Side-chain swaps in an antibody Fv against a putative Se/S carrier protein-like domain

A strand arginine, followed directly by leucine, isoleucine and proline, marked the site studied here on a putative Se/S carrier protein-like domain-containing protein. All structures were computed, and the effect of each swap was inferred from the predicted interface rather than measured.

Target, possibly one domain of the protein: MLLLTFNHSHDAMHAETVIDRHSIKGRLIPTPERISAQCGLTLKLPEADIETIQQLMQAESIQPSGYYGVDNSGTYTTLSES

Starting Fv: VH: EVQLVESGGGLIQPGGSLRLSCAASGLTLSRYWMSWVRQAPGKGLEWVSVIFNNGQIYYADSVKGRFTISRDNSKNTLYLQMNSLRAEDTAVYYCARYGEVDISWGQGTLVTVSS VL: DIQMTQSPSSLSASVGDRVTITCQASQDVGFKLNWYQQKPGKAPKLLIYDADDLATGVPSRFSGSGSGTDFTFTISSLQPEDIATYYCQQLRSLQWTFGQGTRLEIK

Co-folded model of the target and the binder:
Amino acid sequence: MLLLTFNHSHDAMHAETVIDRHSIKGRLIPTPERISAQCGLTLKLPEADIETIQQLMQAESIQPSGYYGVDNSGTYTTLSES
Amino acid sequence: EVQLVESGGGLIQPGGSLRLSCAASGLTLSRYWMSWVRQAPGKGLEWVSVIFNNGQIYYADSVKGRFTISRDNSKNTLYLQMNSLRAEDTAVYYCARYGEVDISWGQGTLVTVSS
Amino acid sequence: DIQMTQSPSSLSASVGDRVTITCQASQDVGFKLNWYQQKPGKAPKLLIYDADDLATGVPSRFSGSGSGTDFTFTISSLQPEDIATYYCQQLRSLQWTFGQGTRLEIK
């Protein structure tokens, strides 16, 4: 499972629109407390590949504040931060 | 157990002001998206405002410039300051908490704007 | 603003009937559509989120389908406690607009 964090709601909503247009399953959620002391919006992508998502974000000039993986035990791993 | 309890509704004349409160228990309000939704008597639901957990705020066009959403994290309470009230603002006002896969609602507070 | 139009505005059905309510968006909302049940004098209750995901504790007779602009809400076998008004709401774009509601009665 892949999570993308955003500092601003318009970037998060834009990202959600982009993944929907590419038939990628995902939804916006409140950023999990364990990821950020900054409250924000997070795009939750259950089955997405990070390289695919990075390419889509770059193509649309969307810069998430971070990329996080979540394993089966619920442990969060930082994959990339801007 | 999550609870949202609205208060502060009442009868007010056009042009008046009211402040609604939504006290939350069983959750930390600032971790979630908080929204106000209203319903005029006998009518449908109308979205009014949202404050995201990062503090960004949005309003329905019908209330921009007159209503202000805010929160007090130390009291775990959401507010709606309503100024320059009009008859069309008469409604039951609900607060709603948007979680990851669920929405919790209060039972509402009635605002009546009438001469 | 994205306008949400529900059909029908009201309906009557018998216990055990299959009930279908539709919601049409004026613009593409992807999957960002919720369905709510509201009983008289009560707050709304979330039934379906993201077009087809059942909310926690909601009976399986409720379902949703669709994407883009055309959405369907179904009760597979109507129960007496399902008397309510049902609303759709899009959450793709602010303003987070609701449909006008569909009032459901038992014959």

Heavy- and light-chain residues carry the prefixes H: and L:, and target residues carry none. Numbering runs sequentially along each chain. Each mutant was built from, and compared with, the current lead, initially the starting Fv.

The first mutant combined H:W33L and H:Y58R. In CDR-H1, the tryptophan lay against the hydrophobic patch of L28, I29, P30 and L41, while the CDR-H2 tyrosine hydrogen-bonded to S9. Predicted affinity declined sharply. The complex could not be modelled reliably, so no new contacts could be assigned. Leucine may have covered too little of the patch, although the arginine could also have contributed.

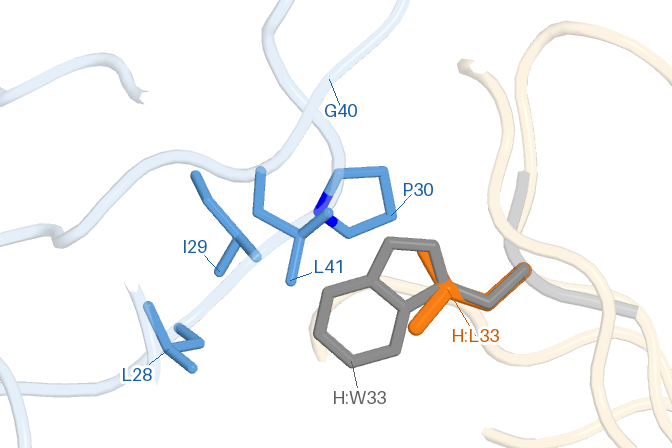
H:W33L, laid onto the earlier design's pose beside L28, I29, P30 and L41, with the old side chain gray, the new one orange and target residues blue. Only one of the repeated predictions is pictured each time, with dashes for its possible hydrogen bonds; the text follows the consensus of the predictions, so the two can differ.

H:N54Y was paired with H:E100R. The CDR-H2 asparagine touched G40 and hydrogen-bonded to the N7 backbone. The CDR-H3 glutamate formed a salt bridge with K44, rested on I29 and bonded to R27 through its backbone. Set against the current lead, this mutant was predicted to be a far weaker binder. Its placement was uncertain. An arginine near K44 and R27 would plausibly be repelled, but the bulky tyrosine was not tested separately.

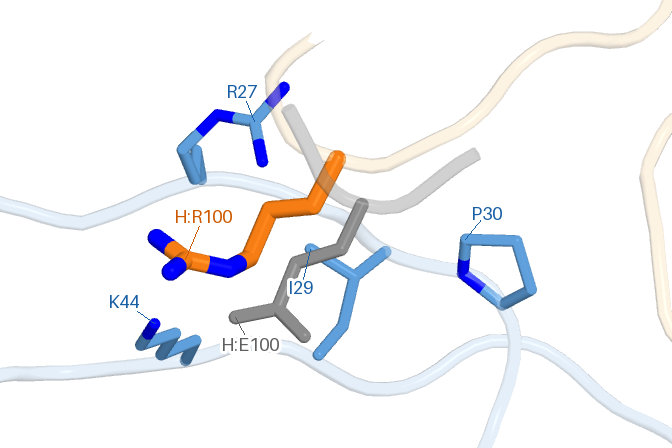
H:E100R, laid onto the earlier design's pose near R27, I29, P30 and K44.

H:N53Q and H:G99T were made together. The CDR-H2 asparagine sat against P30, C39 and G40 and hydrogen-bonded to the G40 backbone, and the CDR-H3 glycine only grazed P30. The modelled hold on the target was weaker. Both replacements kept the old contacts, and H:Y58 gained one with M13, so the contacts did not explain the decline.

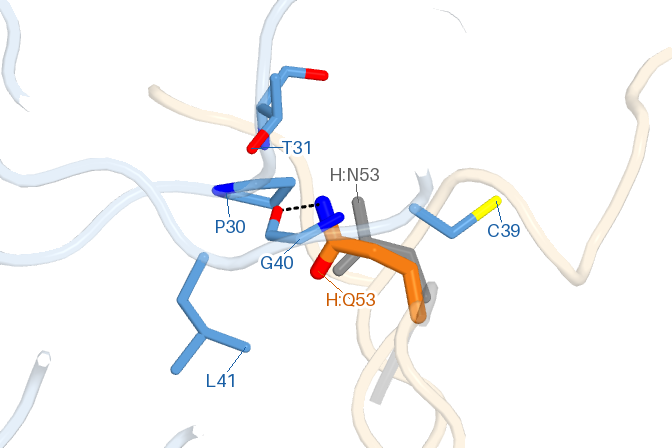
H:N53Q with P30, C39, G40 and L41.

Another mutant carried H:E100L and L:D50W, replacing the glutamate paired with K44 and a CDR-L2 aspartate paired with R27. If tested, it would be expected to come out far behind the current lead. No dependable binding mode emerged. Exchanging both acids for hydrophobic groups probably left this basic part of the target poorly complemented.

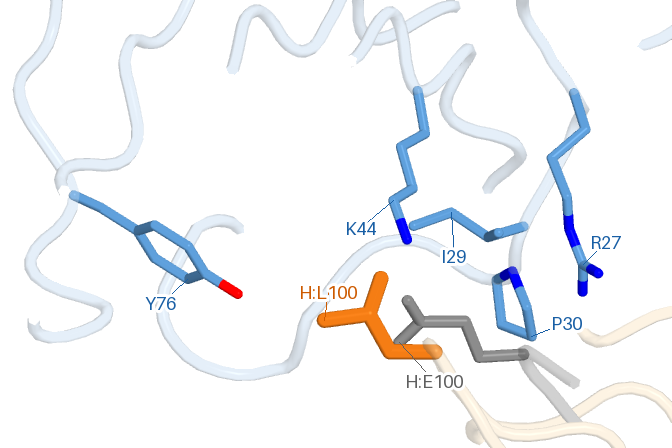
H:E100L with R27, I29, K44 and Y76.

H:V101Q replaced a CDR-H3 valine that made only glancing contact with R27. With this swap, predicted binding was comparable to that of the current lead, which was kept. The glutamine found no stable partner. H:F52 lost M13, H:N53 no longer lay against G40, and L:R92 approached the like-charged R21, apparently with little net effect.

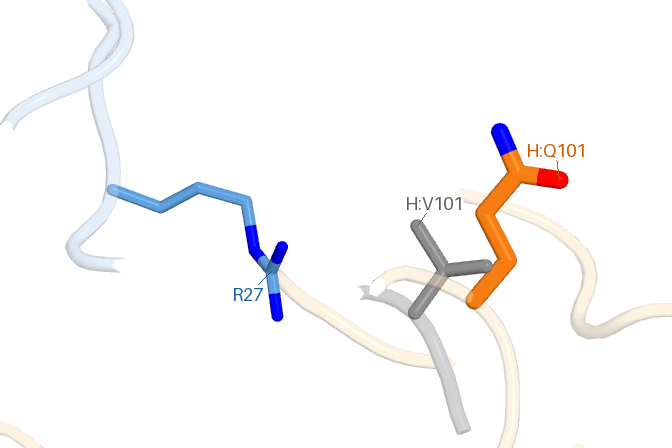
H:V101Q beside R27.

H:W33I, made alone, replaced the indole covering L28, I29, P30 and L41. Computed binding trailed that of the current lead by a wide margin. The Fv could not be positioned with confidence. This loss belonged to one swap, and it suggested that hydrophobicity was not enough: a branched aliphatic group lacks the broad, flat face of a ring.

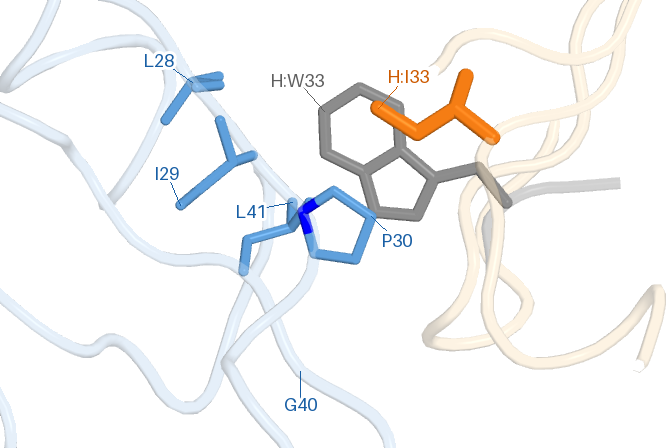
H:W33I with L28, I29, P30 and L41.

H:Y32V was combined with L:D50N. The CDR-H1 tyrosine brushed P30, and the aspartate formed a salt bridge with R27. Predicted affinity held steady, and the lead did not change. The valine still brushed P30, though H:N53 lost its contact there, and the asparagine stayed against R27 without the charge pairing. L:D52 gained a salt bridge with K25, which may have compensated.

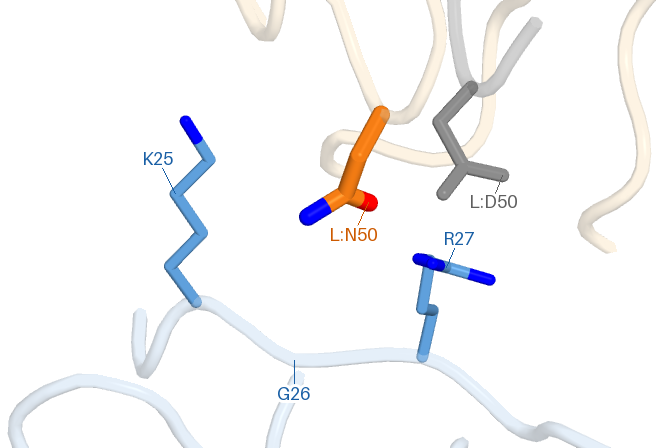
L:D50N with K25, G26 and R27.

H:V101N returned to the valine at the edge of R27. Set against the current lead, the mutant was a stronger binder in the prediction, and it became the new lead. The asparagine hydrogen-bonded to R27 and K44. Around K25, L:F31 made contact and L:D52 and L:D53 formed salt bridges, while H:F52 lost S9 and L41 and H:N53 loosened against G40. The short amide apparently suited the basic pair in a way that valine and the longer glutamine did not.

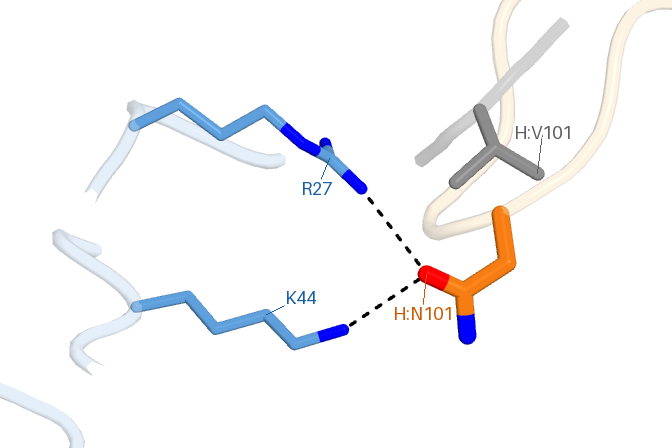
H:V101N with R27 and K44.

H:E100D and L:D53Y altered the acids paired with K44 and K25, respectively. The predicted hold on the target was much weaker. The new aspartate kept the glutamate's contacts and added a salt bridge with R27, whereas the tyrosine merely rested on K25. The lost charge pair at K25 was the more visible cost, but strain from shortening the CDR-H3 side chain could not be excluded.

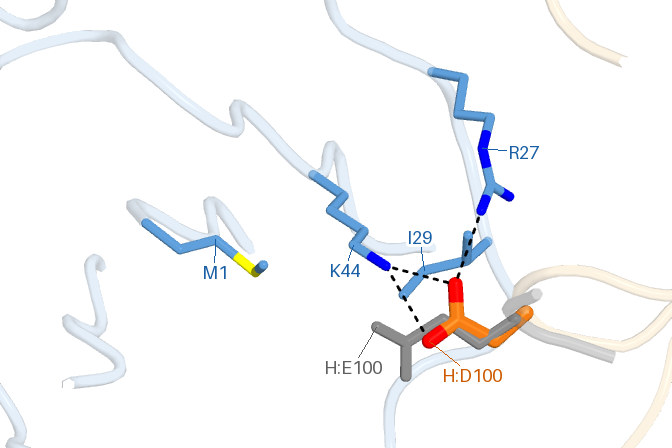
H:E100D with R27, I29 and K44.

H:E100Y and L:D52Y likewise replaced salt-bridge partners of K44 and K25. This mutant would be expected to finish behind the current lead if tested. H:Y100 spread over I29, P30 and P32 and hydrogen-bonded to the E33 backbone, and L:Y52 hydrogen-bonded to K25 and E47. L:D50 picked up K44, while H:Q56 lost its bond to S9. The added contacts seemingly did not repay the loss of the acids.

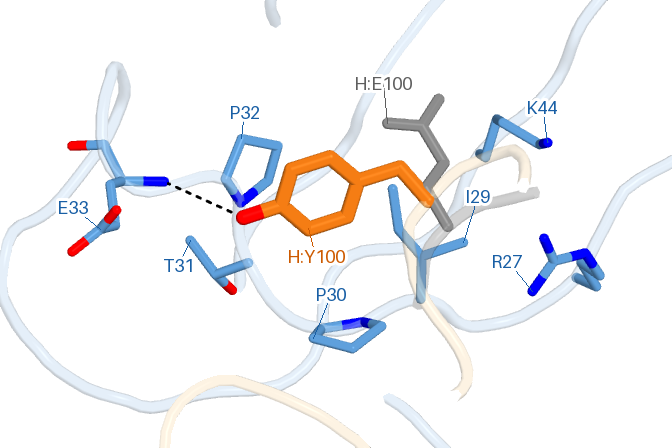
H:E100Y with R27, I29, P30, P32, E33 and K44.

H:R31S was joined by H:N53L. The CDR-H1 arginine formed a salt bridge with E33 and bonded to the A37 backbone, and the asparagine touched P30 and C39 and bonded to the G40 backbone. With these swaps, predicted binding was far poorer. Serine kept a hydrogen bond to E33, while leucine lay against P30 and G40 without the backbone bond. Leaving that backbone group unpaired was one plausible cost, although the swaps were not separated.

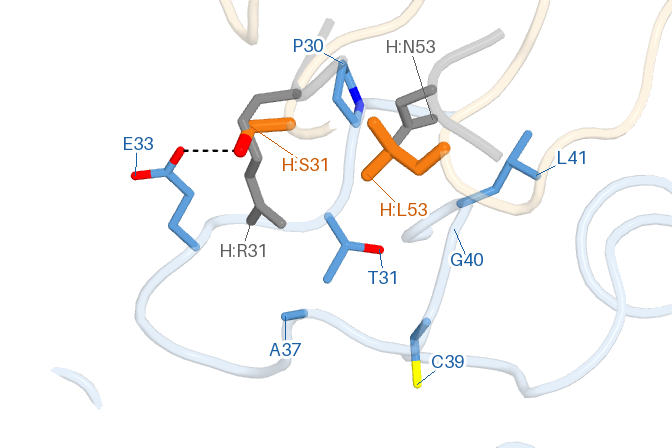
H:R31S and H:N53L with P30, E33, A37, C39 and G40.

H:Y32W and H:G99D changed residues that lightly touched P30 and R27, respectively. Modelled binding fell short of that of the current lead. The tryptophan settled on P30, but the aspartate had no lasting partner. H:F52 and H:N54 gained contacts, while H:N101 lost its bond to K44 and L:R92 lay less closely against D20. Since threonine at H:99 had also accompanied a decline, the loop may need glycine's small size or flexibility.

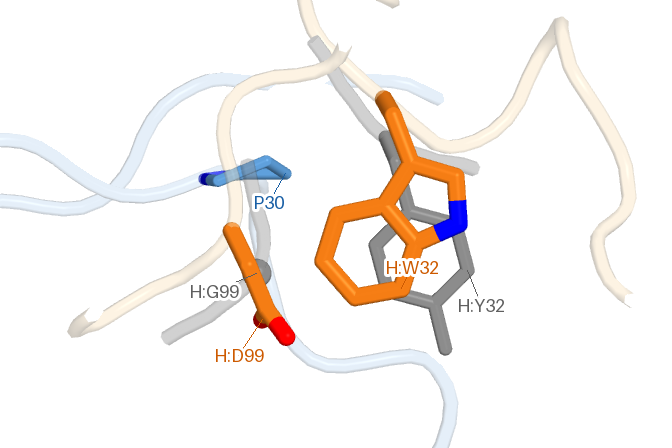
H:Y32W and H:G99D near P30.

L:K32N was paired with L:R92Y. The CDR-L1 lysine formed salt bridges with E16 and D20, lay along R27 and bonded to the G26 backbone, and the CDR-L3 arginine also paired with D20. Predicted affinity declined steeply. The asparagine kept only the R27 contact, and the tyrosine touched E16 and hydrogen-bonded to T17. Small heavy-chain gains near G40 and L41 did not make up the difference, probably because the acidic helix had lost both of its cationic partners.

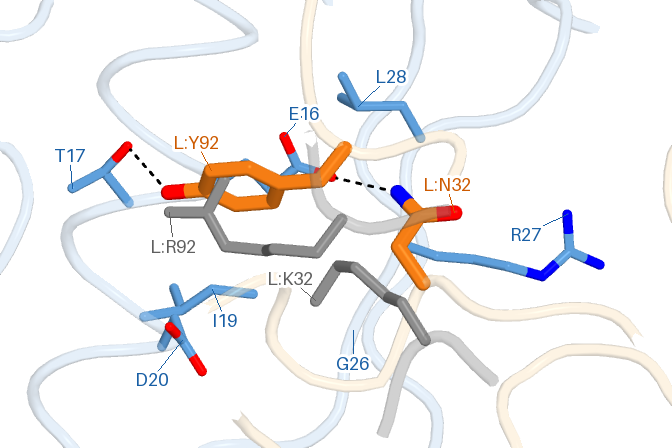
L:K32N and L:R92Y with E16, T17, D20, G26 and R27.

H:R31N and H:W33F replaced the arginine contacting E33 and A37 and the tryptophan on the hydrophobic patch. Compared with the current lead, this mutant was predicted to be a stronger binder, and both swaps were carried forward. The asparagine hydrogen-bonded to E33, and the phenylalanine still covered L28, I29, P30 and L41. H:N54 reached L41, while H:E100 left I29. A smaller ring evidently sufficed and the E33 salt bridge appeared dispensable, but neither swap could be credited alone.

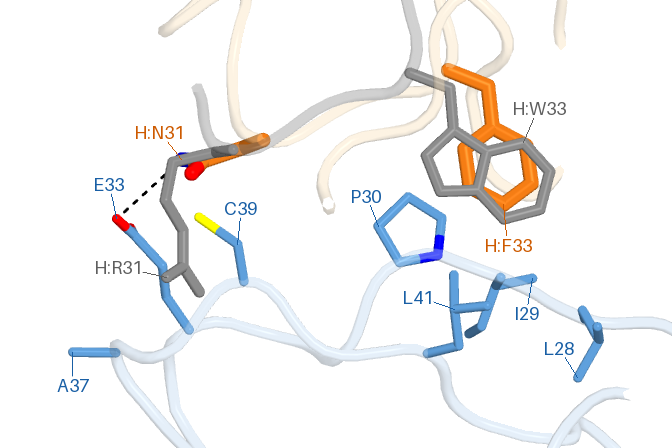
H:W33F and H:R31N with L28, I29, P30, E33, A37 and L41.

H:F33L and L:R92D exchanged the ring on the patch and the arginine paired with D20. The computed hold on the target was far weaker. No trustworthy arrangement of the complex was obtained. The result agreed with the earlier aliphatic swaps at H:33, and an aspartate facing D20 may have added repulsion.

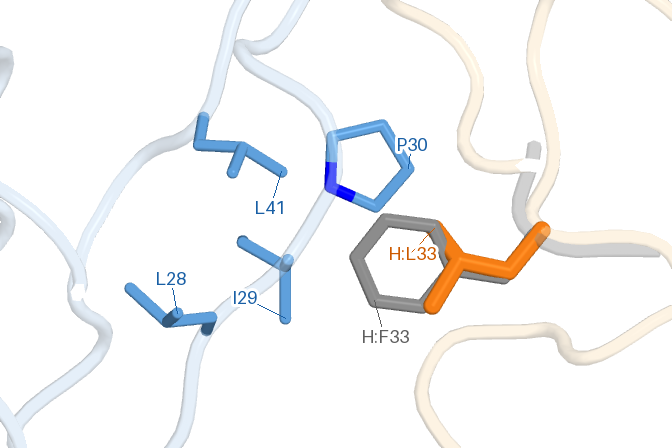
H:F33L with L28, I29, P30 and L41.

H:L29I was combined with L:R92H. The CDR-H1 leucine had no consistent target contact, and the arginine was salt-bridged to D20. If tested, the mutant would be expected to come out ahead of the current lead, which it replaced. The isoleucine also stayed off the target, and the histidine lay against D20 without a salt bridge. The contacts did not account for the gain, though L:K32 may have been enough to balance the helix's charge.

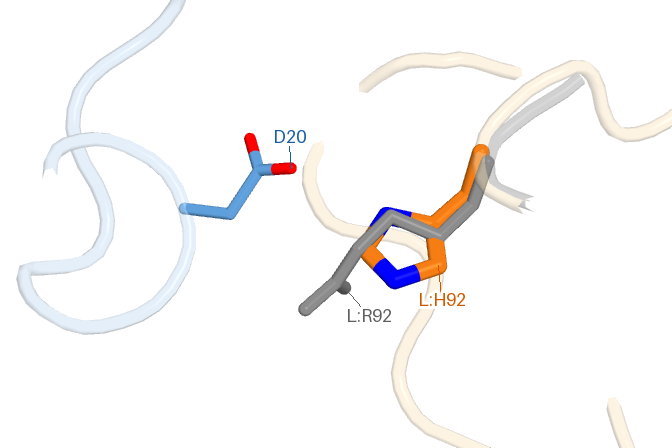
L:R92H beside D20.

L:G30K placed a lysine at a CDR-L1 position with no regular target contact. Predicted binding was comparable, and the swap was not kept. The lysine touched D20 but formed no salt bridge, and H:F52 lost L41. Another cation near this acid seemed to add little.

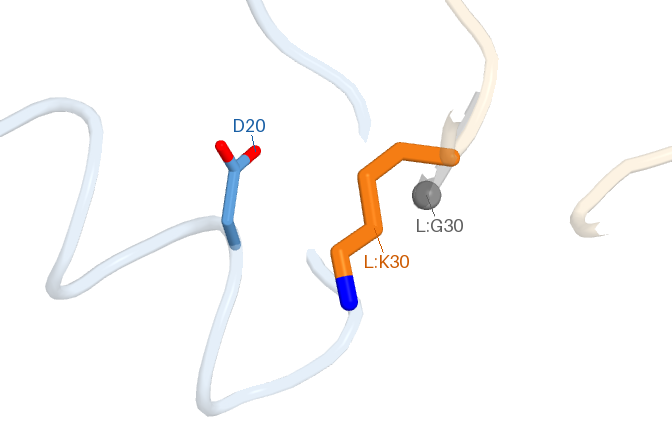
L:G30K beside D20.

L:Y49F and L:L94F changed a framework tyrosine that skimmed R27 and a CDR-L3 leucine that skimmed M13. Computed binding resembled that of the current lead, which was retained. L:F49 had no persistent contact, and L:F94 rested on M13. Both positions appeared peripheral.

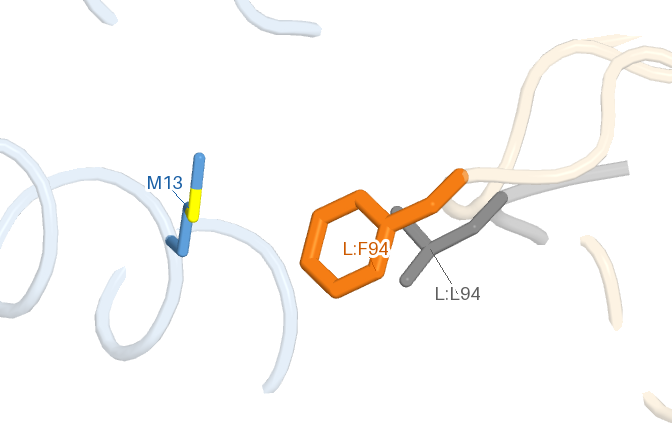
L:L94F beside M13.

The best design overall carried H:L29I, H:R31N, H:W33F, H:V101N and L:R92H. It was predicted to bind far better than the starting Fv, with a confidently modelled interface.

Final Fv: VH: EVQLVESGGGLIQPGGSLRLSCAASGLTISNYFMSWVRQAPGKGLEWVSVIFNNGQIYYADSVKGRFTISRDNSKNTLYLQMNSLRAEDTAVYYCARYGENDISWGQGTLVTVSS VL: DIQMTQSPSSLSASVGDRVTITCQASQDVGFKLNWYQQKPGKAPKLLIYDADDLATGVPSRFSGSGSGTDFTFTISSLQPEDIATYYCQQLHSLQWTFGQGTRLEIK

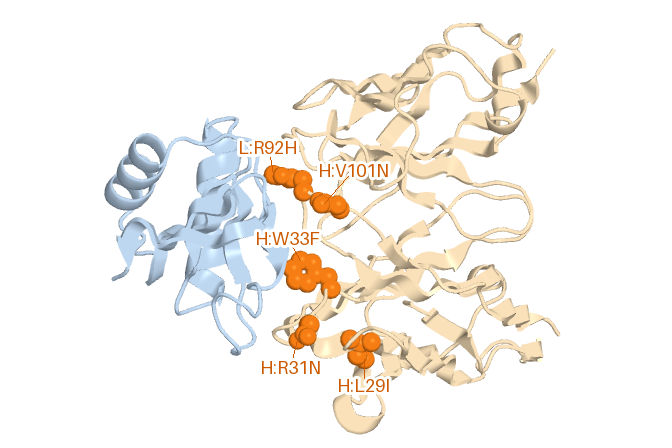
The whole final complex, with the target pale blue, the binder pale orange and the side chains that differ from the start shown as orange spheres.

Taken together, the predictions favored an aromatic ring at H:33 over L28, I29, P30 and L41, flanked by asparagine at H:53 for the G40 backbone and at H:31 for E33. For the basic residues, they favored glutamate at H:100 against K44 and aspartates at L:52 and L:53 against K25, while L:50 tolerated a neutral amide beside R27. Asparagine at H:101 gave the only gain traced to a single swap, although its hydrogen bonds were not evident in the final model. On the acidic helix, the favored arrangement was lysine at L:32 bridging E16 and D20, with histidine at L:92 alongside.

The predictions argued most directly against an aliphatic side chain at H:33. On the weaker evidence of paired swaps, they also disfavored replacing H:E100, H:N53, H:G99 or L:K32, trading the acids around K25 for tyrosine, and placing an acid opposite D20.